The target is a bacterial AbiEi antitoxin C-terminal domain-containing protein.

Target sequence: MRQGLYITVPLEARSSGEWIEDPWVVGSKALAPCYVGGWSACEHWGLTEQIFNEIALVTAKPIRKRRQTIQGTNFRVKAVASDQIFGTKTVWRNQSRVEVSDPSRTVIDMLDDPSFGGGIRHVVHALREYFAEHFDREGLLEYAERRGNRSVYKRLGYLIESRGFASDELTDVCAERMSTGVVDLDPSAPKVGRIVKRWNMRVNVDVSESNE

Starting minibinder sequence: QLFTPADEAREQRYARNLRQGVSRERIEQVIATTRSEMEYYRDNPRMQVRARRKLRLLRRFLQ

A model of the two together, with the target as the first chain:
Amino acid sequence: MRQGLYITVPLEARSSGEWIEDPWVVGSKALAPCYVGGWSACEHWGLTEQIFNEIALVTAKPIRKRRQTIQGTNFRVKAVASDQIFGTKTVWRNQSRVEVSDPSRTVIDMLDDPSFGGGIRHVVHALREYFAEHFDREGLLEYAERRGNRSVYKRLGYLIESRGFASDELTDVCAERMSTGVVDLDPSAPKVGRIVKRWNMRVNVDVSESNE
Amino acid sequence: QLFTPADEAREQRYARNLRQGVSRERIEQVIATTRSEMEYYRDNPRMQVRARRKLRLLRRFLQ
């Protein structure tokens, strides 16, 4: 972590004139132990130019609802086991510590669950930026293995191969480690489309360059 | 170069996405986040240029 000054930054006023506490701090305190993830981490690392109206959080705290409003801020929350809180960086906001998934963990989480990444088309855009600016082969593969969902290897391998994001060596590792069952490229989309046998995957969303 | 052609392309996509309907409240939150990032990365000239331009865009959508 780079050493720097601890700086207090005033919160922006709401359109109603009330001061807004930093939404990352609000969610992180309410849902600890947790980290900011998914599309919100994409915004942080510059993996996306899209702005989402909810803050995405991953928590080890038991939750009843995946969508919550806390102090006027809307959150999308994903619960995980406590041993799944890893691959994060500490960010300081308003003198508070907030954990955010690092770039490799961010893309692994979204390949694990494309809906937490805003849908597979957005995940593909973030993945391109990841390979261009943040690629860490060892970290990426370690997090994929530690996350434990072999469908990640299917989605990663298919996307790398079809879009040319990385070397054939990485694609071969994905093919070696993937599971045998058929999964959808985006489980939140209609279950239609061709099964690509090489990846044991239904390509139910067109992610070619012409549809970006 | 502190603001490359790739940065310009990303900025144009960002502006297009803002026009597609982001709530005023969310824009205000992103402004606060961007200001915090500027302070955290104050020794990174490239991040400073990107953040200042981002703030300018965001503020235009609050007028």

All structures and outcomes described here are computed predictions, not laboratory measurements.

Round 1 makes the binder substitutions N17→E and Y41→F. N17, in helix 1, hydrogen-bonds to the backbone of target E49, while Y41, in helix 2, only grazes target H44 and W45. Predicted affinity rises sharply, and both substitutions are carried forward. In a shifted pose, E17 lies against target Q50 and I51 and hydrogen-bonds to the I51 backbone, and F41 settles onto target H44 and W45. A ring without a hydroxyl may fit that aromatic pair better, though either substitution could account for the gain.

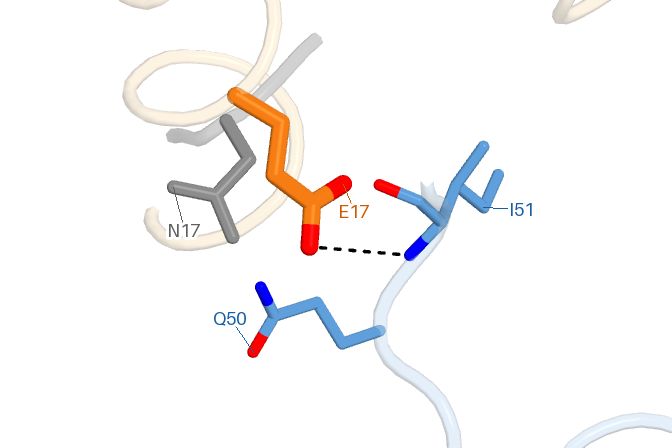
N17→E beside target Q50 and I51, with the old binder laid onto the new pose, the old side chain gray, the new one orange and target residues blue. Dashes in these pictures mark polar contacts in a single prediction; a bond that most other predictions lack is treated as absent in the text.

Round 2 tries E25→R and A32→I, at two helix 2 positions with no lasting target contact. The pair is predicted to weaken binding and is dropped. R25 hydrogen-bonds to the backbone of target Q71 and G72, and I32 meets target I20. However, the binder moves and E17 loses its hydrogen bond to target I51, so the new contacts may come at the expense of the existing fit.

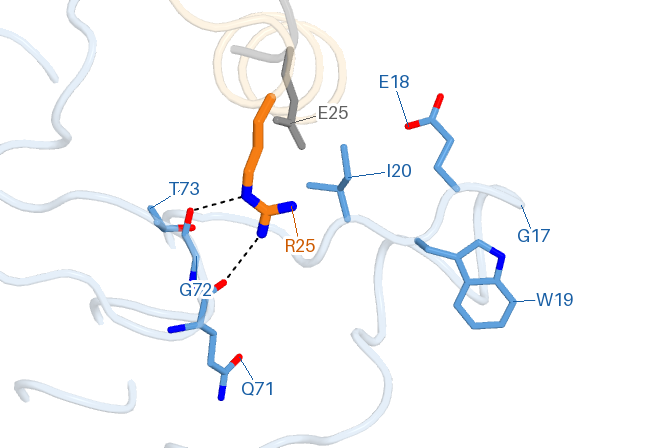
E25→R with nearby target residues, including I20, Q71 and G72.

Round 3 combines R13→E and E37→D. R13, in helix 1, brushes target E49 and Q50. E37, in helix 2, hydrogen-bonds to target H44 and forms a salt bridge with target R93. The variant is expected to be a weaker binder than the best design so far. D37 keeps both partners, but E13 finds none, and binder R10 loses its salt bridge to target E49. Repulsion between the new glutamate and that target acid is a plausible cause.

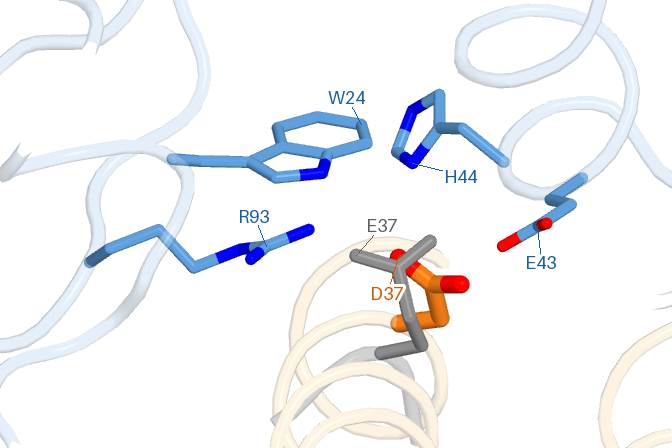
E37→D among target W24, E43, H44 and R93.

Round 4 pairs E25→R, at a position free of steady contacts, with E37→D, beside target H44 and R93. The combination is predicted to be harmless but brings no gain, and is not kept. R25 again reaches the backbone of target Q71 and G72, and D37 preserves the glutamate's contacts. Binder E17 loses its hydrogen bond here too, so that loss alone is unlikely to explain round 2. The result also points toward R13→E as the liability in round 3.

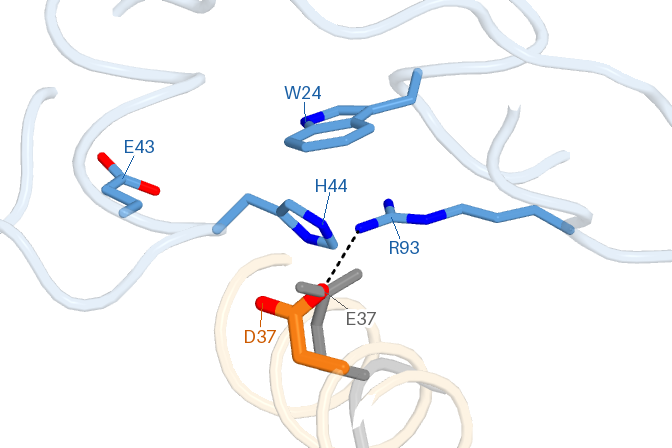
E37→D with target H44 and R93, alongside W24 and E43.

Round 5 introduces E17→M, V30→L, T33→E and E37→Q. On the target, E17 touches Q50 and I51, V30 touches I51, T33 rests on P23, and E37 engages H44 and R93. Predicted affinity falls steeply, and the set is discarded. The binder can no longer be placed reliably, so its new contacts are unknown. Removing the charge at 37 or crowding a carboxylate against target P23 might contribute.

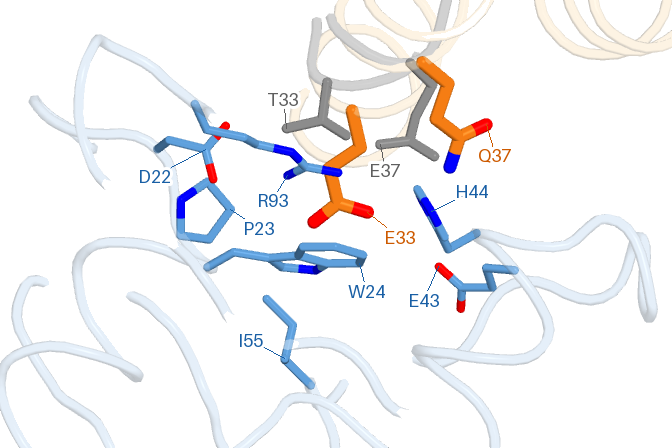
E37→Q and T33→E, laid onto the earlier design's pose, near target P23, H44 and R93.

Round 6 tests E25→H and F41→S. E25 has no regular partner, whereas F41 lies against target H44 and W45. The result is computed to be highly unfavorable. Neither new residue holds a contact, and neighboring binder Y40 loses its packing against target H44 and V91. Serine is probably too small and polar to cover this patch.

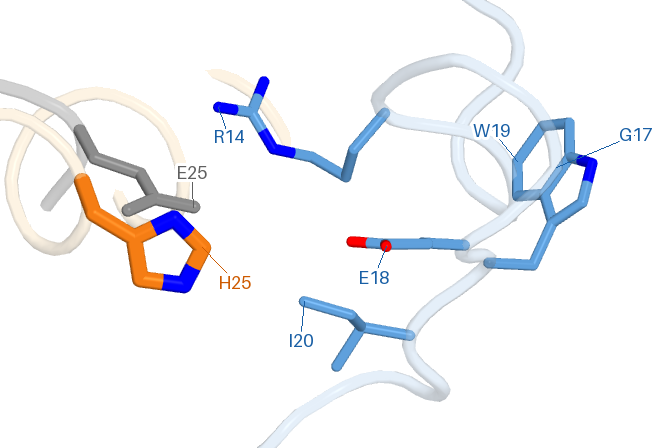
E25→H near target R14, E18, W19 and I20.

Round 7 makes E17→Y and F41→K, replacing the residues that touch target Q50 and I51, and H44 and W45, respectively. This variant is expected to be a much weaker binder. No dependable bound arrangement emerges. Lysine may be a poor stand-in for a flat ring, but its effect cannot be separated from the tyrosine's.

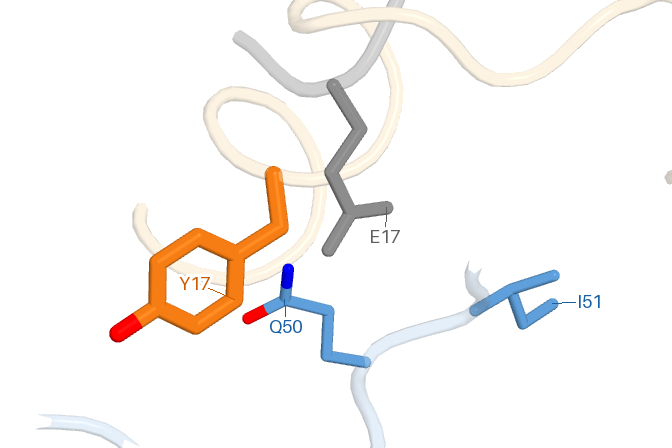
E17→Y next to target Q50 and I51.

Round 8 brings F41→L together with M47→I. F41 covers target H44 and W45, and M47, in helix 3, leans on the same tryptophan. The pair is predicted to be very harmful, and the binder's position becomes uncertain. Both replacements are hydrophobic, which suggests that this patch needs a particular shape as well as a nonpolar surface.

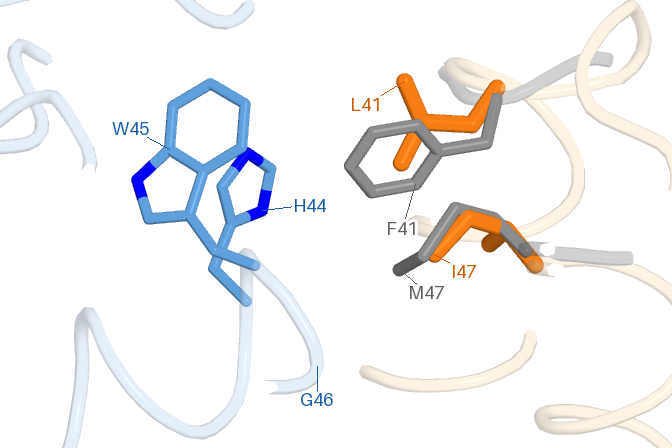
F41→L and M47→I, laid onto the earlier design's pose, by target H44, W45 and G46.

Round 9 alters helix 3 with M47→V and R53→V. M47 contacts target W45, and R53 forms a salt bridge with target E49. Predicted affinity falls far, so the round 1 variant remains the best design so far. There is no trustworthy pose to inspect. Valine lacks methionine's reach and arginine's charge and is a poor helix former, any of which could matter.

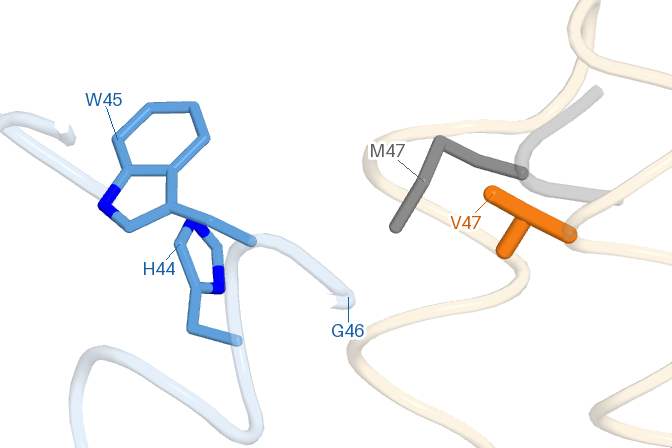
M47→V, laid onto the earlier design's pose, near target H44, W45 and G46.

Round 10 combines A15→E, E25→R, S36→G and E37→D. A15 and E25 make no steady contact, S36 skims target D22 and R93, and E37 holds target H44 and R93. The set is predicted to strengthen binding greatly, and all four are carried forward. R25 hydrogen-bonds to the backbone of target Q71, and D37 keeps its partners. As the pose shifts, binder R10 trades its salt bridge with target E49 for one with E129, while binder Y14 and L18 close onto target E49 and I51. Comparison with round 4 implicates A15→E, S36→G or both. Their own contacts do not explain the gain, since E15 has no steady partner and G36 hardly reaches target R93.

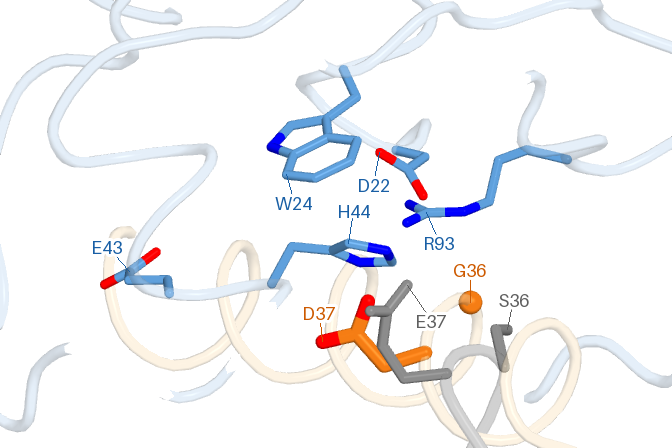
E37→D and S36→G with target D22, H44 and R93.

Round 11 tries R13→W and R25→K. R13 now forms a salt bridge with target E49, and R25 bonds to the backbone of target Q71. The substitutions are computed to be strongly unfavorable. W13 only grazes target I51, and K25 rests on target G72 without the hydrogen bond. Together with round 3, this suggests that position 13 benefits from a positive charge.

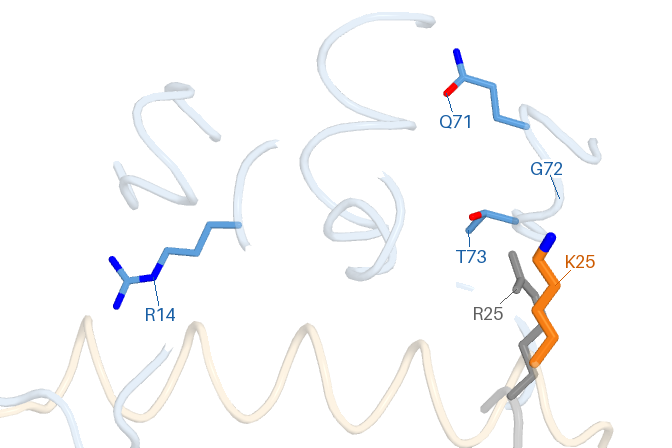
R25→K near target R14, Q71, G72 and T73.

Round 12 makes R10→P and E17→R in helix 1. R10 lies on target E49 and pairs with target E129 and E133, while E17 engages target Q50 and I51. Predicted affinity falls sharply. P10 keeps none of these contacts, and R17 merely brushes target Q50. Proline removes a charge facing acidic residues and may distort the helix, though the lost hydrogen bond at 17 could matter too.

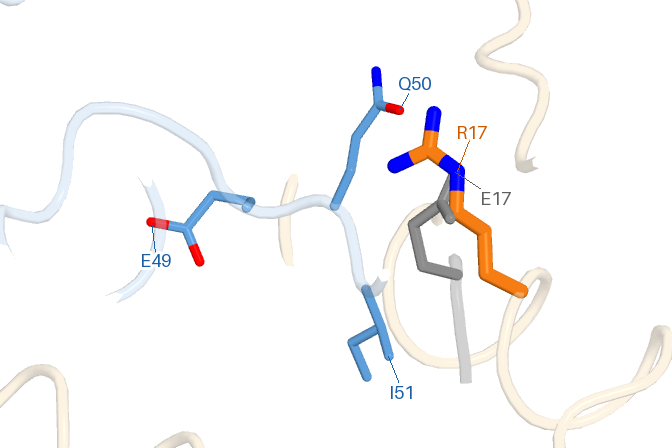
E17→R beside target E49, Q50 and I51.

Round 13 tests E28→I and Y40→R in helix 2. E28 touches target I20, and Y40 spans target H44, W45 and V91. The pair is predicted to weaken binding severely, leaving no clear docking position. One possible reason is that arginine replaces aromatic packing with a positive charge near target R93.

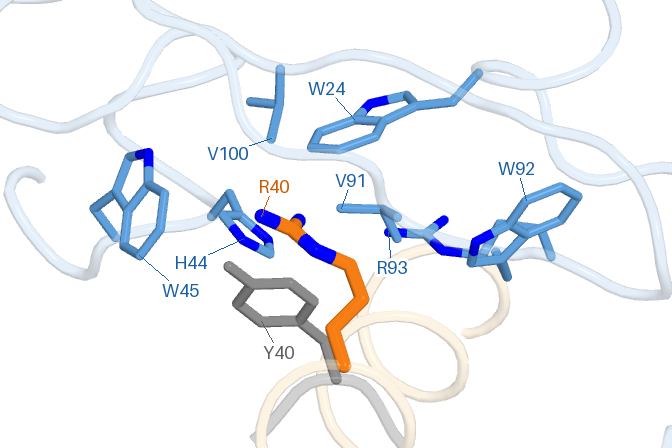
Y40→R, laid onto the earlier design's pose, among target H44, W45, V91 and R93.

Round 14 introduces F41→H and R59→T. F41 sits on target H44 and W45, while R59, in helix 3, has no steady partner. The change is predicted to be harmful and is not kept. H41 still lies against target W45 and hydrogen-bonds to the H44 backbone. The penalty is smaller than in the rounds with serine, lysine or leucine here, consistent with a preference for a ring, ideally a nonpolar one.

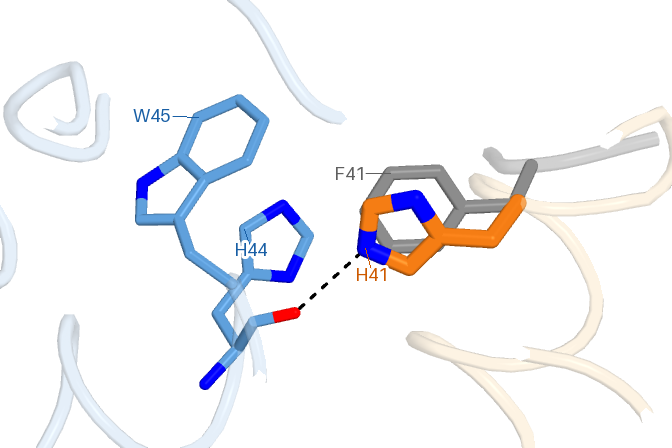
F41→H against target H44 and W45.

Round 15 applies V30→L and A32→I to helix 2 of the round 10 design. There, V30 has no lasting contact and A32 lightly touches target D22 and P23. The pair is predicted to be helpful, and both are kept. L30 reaches target I51, I32 fits against target I20 and D22, and binder R35 gains a salt bridge with target E12. The larger side chains probably fill gaps at the interface. Each appeared earlier in an unfavorable variant, so accompanying substitutions seem to matter.

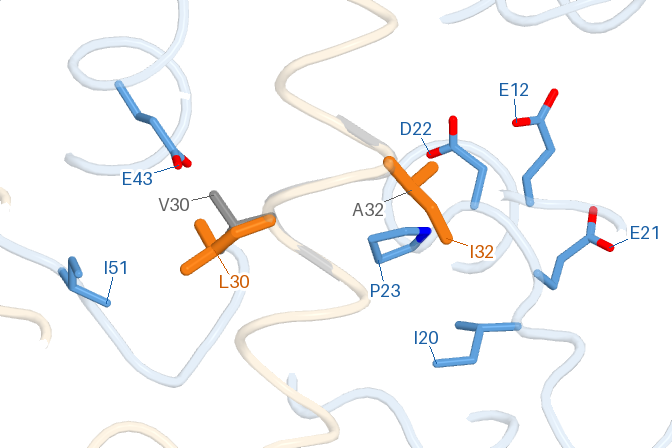
A32→I and V30→L with target I20, D22, P23 and I51.

The best design overall comes from round 15 and is expected to be a much stronger binder than the start: QLFTPADEAREQRYERELRQGVSRRRIEQLIITTRGDMEYFRDNPRMQVRARRKLRLLRRFLQ

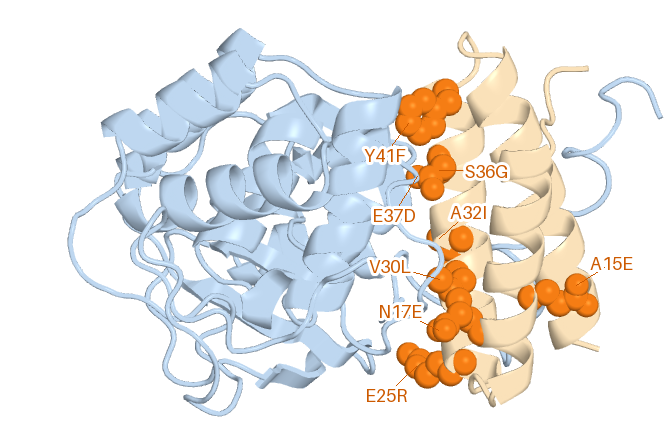
The final complex, with the target pale blue, the binder pale orange and side chains that differ from the start shown as orange spheres.

The predictions favor aromatic binder residues at 40 and 41, tyrosine and phenylalanine, against target H44 and W45. They also favor surrounding target I51 with nonpolar surface from binder Y14, L18, V22 and L30, with E17 bonding to its backbone and I32 covering target I20. Arginines at binder 10 and 13 suit target E49 and E129, and either acid at binder 37 suits target H44.

Because substitutions always came in groups, these individual preferences remain inferences. The predictions argue against removing the rings at 40 and 41, giving up the arginines at 10, 13 or 53, or putting a β-branched residue in place of M47.